Our target is D-alanine--D-alanine ligase from Acropora cervicornis.

Target sequence: MDKLKTRNTLLADQSVPCAEGFVHHKGDSVTLGKVFYPCVVKASKGEDTKGVRLAKDQQSFLAALEHALSFSDQVIVERFIEGREIRCAVVESVRTGQLKALSCIEYNVRQDDIRKTEDKLMLNEMGLPLGKMKVENWFLDPAKDGDLISRIQHYSCQAFKALGLKDFGIFDFRVDHNGSPFLLECNLFCSFGPQSVLNAIAKDSGFTDKELFDLMVDNALLRRKKPLNGFPYSKKLIDA

Starting minibinder: MDEDLKELLKYAIKVLKYFDFDPDDLDLDDIDNISFSVKNFPDNSELIFYFFDKDGKLKRKFKIKF

Computed backbone of the complex, before any changes:
Amino acid sequence: MDKLKTRNTLLADQSVPCAEGFVHHKGDSVTLGKVFYPCVVKASKGEDTKGVRLAKDQQSFLAALEHALSFSDQVIVERFIEGREIRCAVVESVRTGQLKALSCIEYNVRQDDIRKTEDKLMLNEMGLPLGKMKVENWFLDPAKDGDLISRIQHYSCQAFKALGLKDFGIFDFRVDHNGSPFLLECNLFCSFGPQSVLNAIAKDSGFTDKELFDLMVDNALLRRKKPLNGFPYSKKLIDA
Amino acid sequence: MDEDLKELLKYAIKVLKYFDFDPDDLDLDDIDNISFSVKNFPDNSELIFYFFDKDGKLKRKFKIKF
Repeated sequence: MDKLKTRNTLLADQSVPCAEGFVHHKGDSVTLGKVFYPCVVKASKGEDTKGVRLAKDQQSFLAALEHALSFSDQVIVERFIEGREIRCAVVESVRTGQLKALSCIEYNVRQDDIRKTEDKLMLNEMGLPLGKMKVENWFLDPAKDGDLISRIQHYSCQAFKALGLKDFGIFDFRVDHNGSPFLLECNLFCSFGPQSVLNAIAKDSGFTDKELFDLMVDNALLRRKKPLNGFPYSKKLIDA
Repeated sequence: MDEDLKELLKYAIKVLKYFDFDPDDLDLDDIDNISFSVKNFPDNSELIFYFFDKDGKLKRKFKIKF
């Protein structure tokens, strides 16, 4: 998904908190007075952390800007949110018209740095791991973080709606030291299978792999208005 | 083989048969992992199944357009 289009849509909607920032276009004069430090410099288009860098001063900002411009003509500059990195997912049922926010997963990354490509589990187009995950993660404990979970789940559903997403969405947040979540990005490309992060999150939320797969196929069939007679549903639908 | 994987494999076979694919040449004893994707295009949707052995080698792929 185009990060700039996503950001502009969410800012216009105002239902989901995003980090303060601005957009730099290739060929524009650099307005150094607008830059606040530390900041994250993101290429508008690009894979995961490619073209994304943390900048703590003007020299590193200019280098990060040049790097991001090698990936995209538009660059997003945002205030860096120091804190916890947490992912939530949302699934949709076309049949019921309802959304379900799933479990929240936290990554063991430095709170004063961005999560890097080598810290992520990358999958190929067939859903196989391209490497091993190098960073620990865990599902948030409702006893410790129940309010935070509820807020992140709420914002994930709001982002899903505001972006007009279909079937599923994966939302990455940074939670500052005051406990305030800010949406960083949305991930819409996922293969489904036992090694997929979406399947793991869904399993923690009470879905089997079969049920998640069934939901996604059911959605696709319903969108195309294909006959459903004889289809081998698992019968679990999103209804709470 | 994991029981959740066994259930997913059986379900995938039923879905393939529903779409008139014959997966009889698929040796389930050789399969250790499954993945799928659903893609929605303006004019059609694609459901793609990938079946892998224990070494991660692709053994079969089925693409359903509808």

Every structure and binding effect here, however plausible, is computed rather than measured.

## Design 1: K14L and Y18F

We begin in the binder's first helix. K14 rests on target P232, while Y18 touches target G230 and F231 and hydrogen-bonds to the backbone of P227.

The design ranks lower than its parent sequence. L14 finds no steady partner, and F18 touches only target L228. Losing the tyrosine hydroxyl may loosen the hold on this loop, though either edit could be responsible.

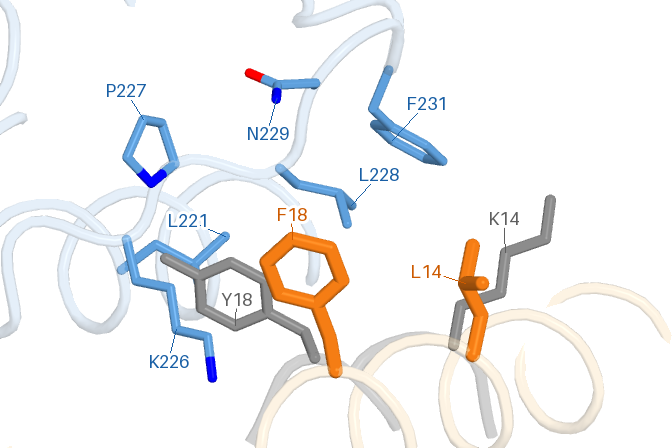
Y18F and K14L near target P227, L228 and F231, with the old binder laid onto the new pose, old side chains gray, new ones orange and target residues blue. Each close-up shows one of several predicted models, with close polar atoms joined by dashes; the description keeps to bonds found in a majority of the models.

## Design 2: Y18F and S35L

Now Y18F is paired with an edit in the first strand, where S35 hydrogen-bonds to the backbones of target M126 and F192.

Predicted binding is worse. The binder has no reliable placement, so we cannot read new contacts. Both edits remove a hydroxyl, which may matter.

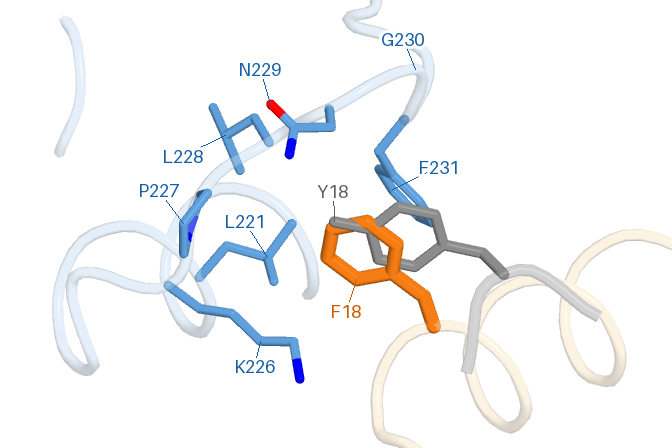
Y18F near target P227, G230 and F231.

## Design 3: K14M and F41H

K14, again, lies against target P232. F41, in the first strand, bonds through its backbone to target R224.

This is a far poorer predicted binder. Its position on the target is uncertain, leaving no contacts to explain the drop.

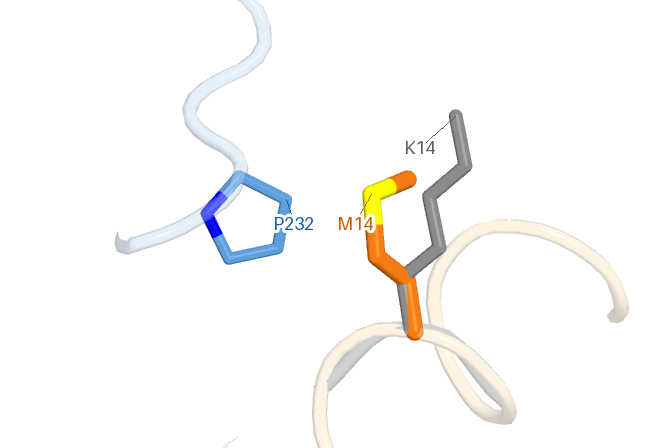
K14M near target P232, with the variant laid onto the earlier design's pose.

## Design 4: L8Y and F36V

Helix residue L8 touches target P194, D209, K210 and F213. Strand residue F36 pairs its backbone with target F192 and leans on F192 and F213.

The design ranks higher and becomes the parent sequence. Y8 touches just F213, V36 keeps the old contacts, and the binder shifts. Valine suits strands, and its smaller size may let the binder settle differently, but we cannot separate the two edits.

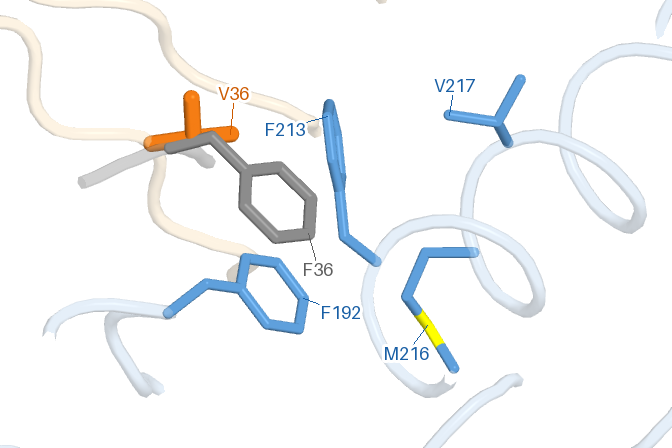
F36V beside target F192 and F213.

## Design 5: D20E and F66M

In the new parent sequence, loop residue D20 forms a salt bridge with target K226. F66, ending the third strand, lies against target D167, N219, A220, R223 and R224.

The pair is predicted to bind far worse. E20 only grazes K226, and M66 retains just A220 and R223. Probably the longer acid fits less well, and methionine cannot cover what the ring did.

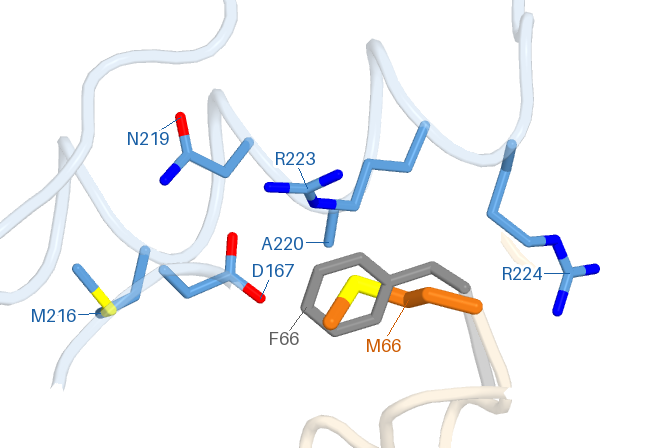
F66M among target D167, A220, R223 and R224.

## Design 6: K14F and N40K

K14 now touches target F231 and bonds to the backbone of G230. N40, in the first strand, bonds to the backbones of target K166, F168 and L188, and touches the latter two.

Here the ranking falls a long way. F14 still meets F231 but loses the hydrogen bond, and K40 loses the backbone pairing with L188. Those bonds may matter, and a positive charge near target K166 could also be unwelcome.

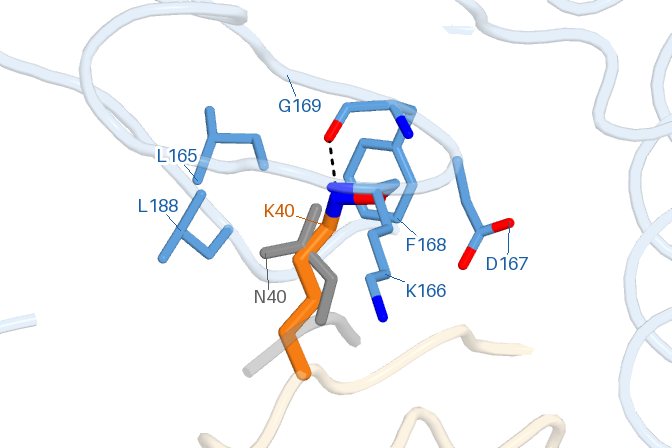
N40K near target K166, F168 and L188.

## Design 7: V38I and N40Q

Both edits sit in the first strand. V38 touches target F168 and F192 and pairs with the backbone of C190. N40 makes the backbone bonds we just saw.

We get a better predicted binder, and both edits carry forward. I38 additionally reaches target M216. Q40 keeps the hydrogen bonds and now lies along target L165 and K166. Each gains one carbon, plausibly filling space without disturbing the strand pairing.

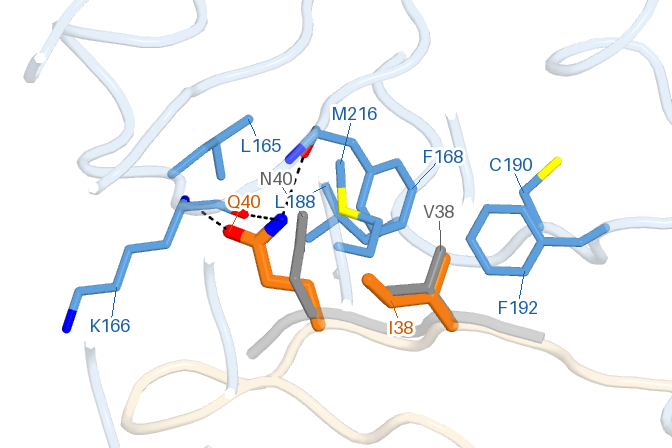
V38I and N40Q among target L165, K166, F168, F192 and M216.

## Design 8: S35D and K65Q

S35 bonds to the backbone of target M126. K65, in the third strand, uses its own backbone to bond to target R224.

This design ranks higher and takes over as parent sequence. D35 bonds to target S191, Q65 keeps the R224 bond, and binder L5 and Y8 pick up target P194. Aspartate may be a good acceptor for the serine hydroxyl, though removing a positive charge near R224 could help too.

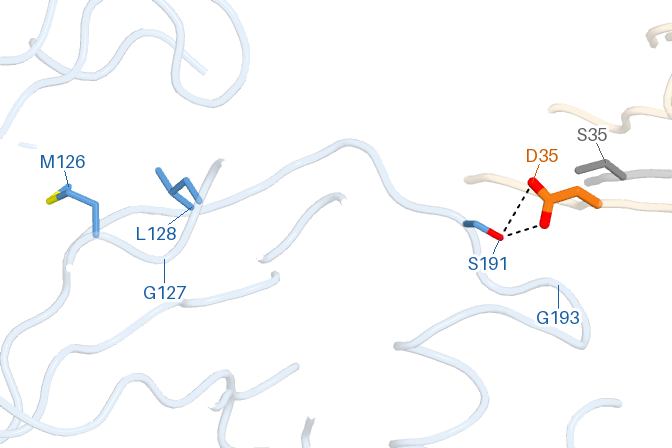
S35D near target M126 and S191.

## Design 9: D4E and S45L

D4, early in the helix, has no lasting target contact. S45, in the second strand, hydrogen-bonds to target D167.

Predicted binding is much worse. E4 forms a salt bridge with target K203 but approaches the like-charged D209. L45 trades its hydrogen bond for contact with target M216 and A220. The binder shifts, and its Y8 and A12 leave target F213, which may outweigh the gains.

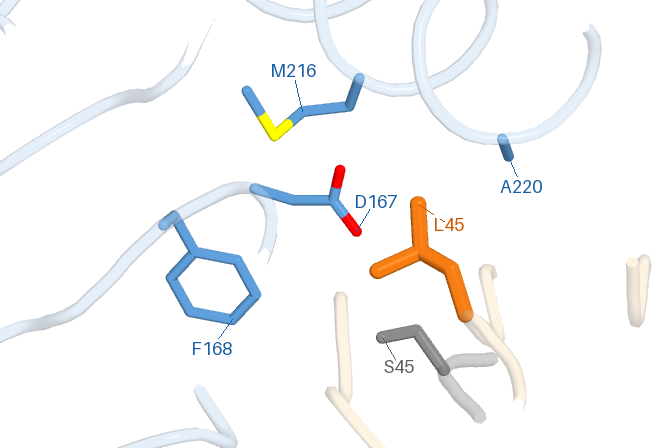
S45L near target D167, M216 and A220.

## Design 10: I34F and F66L

I34, in the first strand, just brushes target P194. F66 covers its patch around target A220 and R223.

The design ranks far below the parent sequence. F34 settles against P194, but L66 keeps only target A220 and R224. As with methionine, lost ring coverage is a likely cost.

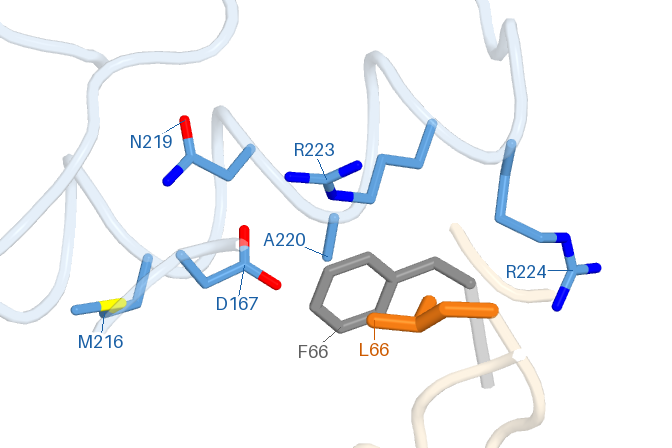
F66L near target A220, R223 and R224.

## Design 11: F21V and F66L

Next, F66L comes with an edit at loop residue F21, which has no steady target partner.

It, too, is a much poorer predicted binder. V21 likewise finds no partner, L66 touches only target M216 and A220, and binder F19 loses target A220 and L221. Position 66 is again suspect, although F21 might support the binder's own fold.

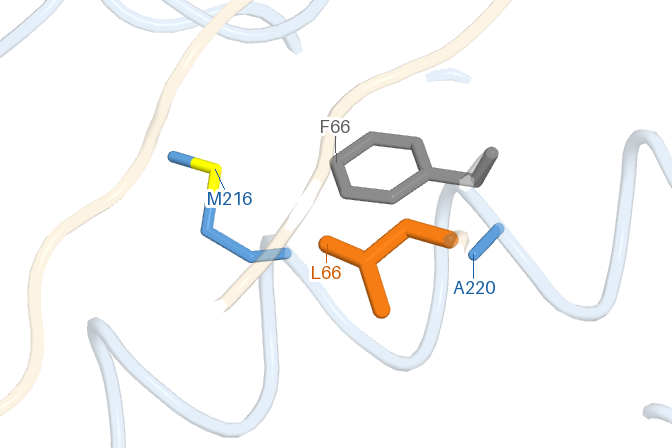
F66L near target M216 and A220, with the old binder laid onto the new pose.

## Design 12: Y11F and V36I

Helix residue Y11 touches target K210, F213 and F231 and hydrogen-bonds to D214. V36 pairs with the backbones of target F192 and G193 and touches F192 and F213.

Together, these edits rank far lower. F11 loses both the D214 bond and F231, while I36 keeps valine's contacts. That points toward the missing hydroxyl, without ruling out crowding by isoleucine.

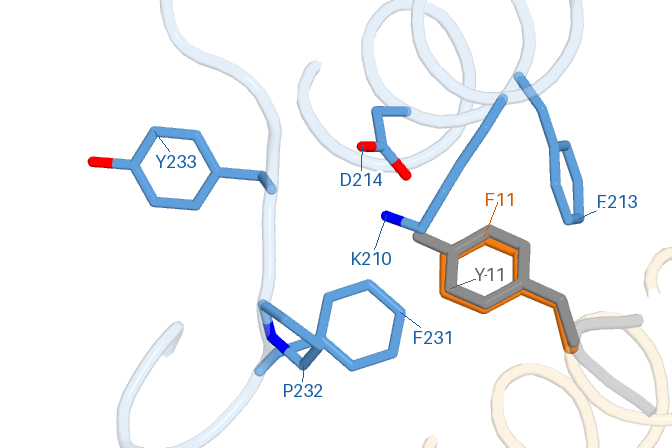
Y11F near target K210, F213, D214 and F231.

## Design 13: Y8N and V36L

Y8 now spans target P194, D209 and F213, and V36 sits against target F192 and F213.

The result is predicted to bind far worse. N8 keeps only F213. L36 reaches target V217 but loses the G193 bond, and binder Y11 loses its bond to target D214. A smaller residue at 8 and a bulkier one at 36 may together unseat the helix.

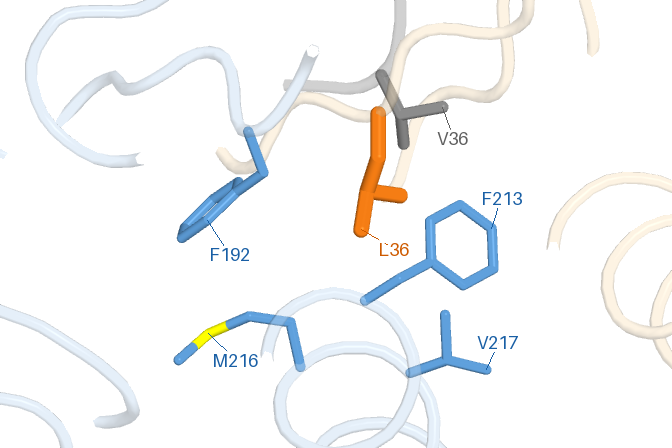
V36L beside target F192, F213 and V217.

## Design 14: D35E and Y50L

D35 bonds to target S191, while Y50, in the second strand, makes only glancing contact with target F189.

This one ranks lower. E35 keeps the S191 bond and L50 meets target L128, although binder L5 loses target P194. The contacts offer no clear explanation.

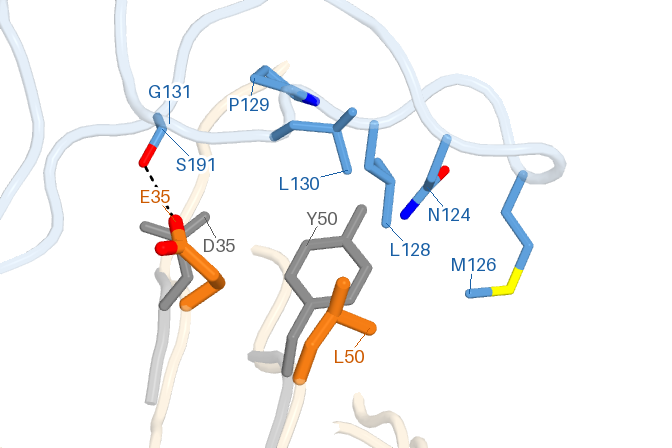
D35E and Y50L near target L128 and S191.

## Design 15: F19M and F66L

F19, at the helix's end, rests on target A220, L221 and R224, beside the patch covered by F66.

We get a poorer predicted binder. M19 keeps those contacts and adds a backbone bond to R224, but L66 holds only A220 and R224. Once more, the missing ring at 66 may be the cost.

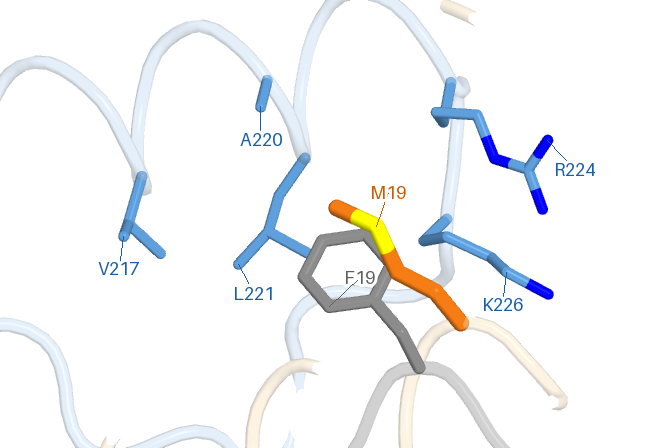
F19M against target A220, L221 and R224.

## What the target wants

The best is design 8, which ranks far above the start and carries L8Y, S35D, F36V, V38I, N40Q and K65Q.

Its sequence: MDEDLKEYLKYAIKVLKYFDFDPDDLDLDDIDNIDVSIKQFPDNSELIFYFFDKDGKLKRKFKIQF

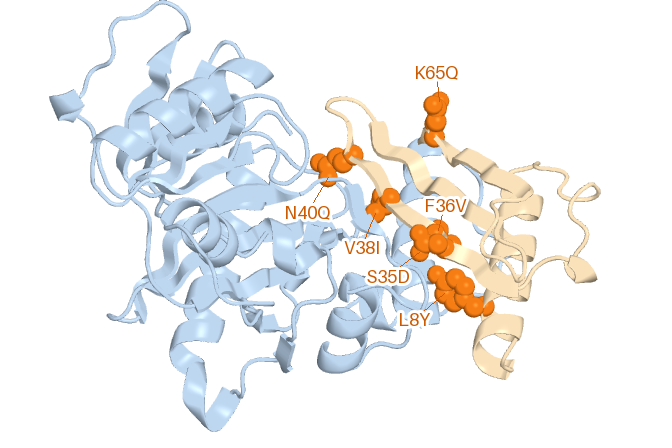
The final complex, with the target pale blue, the binder pale orange and side chains that differ from the start as orange spheres.

The predictions favor a binder strand paired with the target backbone from L188 to G193. They prefer compact valine at binder position 36, against target F192 and F213, and isoleucine at 38, reaching M216. Around these go polar residues: aspartate at 35 for target S191, neutral glutamine at 40 for the K166 and F168 backbones, and serine at 45 for D167.

On the binder's helix, they favor tyrosines: Y8 across target P194 and F213, Y11 bonding to D214, and Y18 holding the loop around P227. Binder D20 pairs with target K226, and F66 spreads across A220, R223 and R224.

They disfavor removing the ring at binder position 66, stripping the hydroxyls from 11 or 18, enlarging V36, and making 14 or 45 hydrophobic. Since every edit came with a partner, these preferences remain inferences.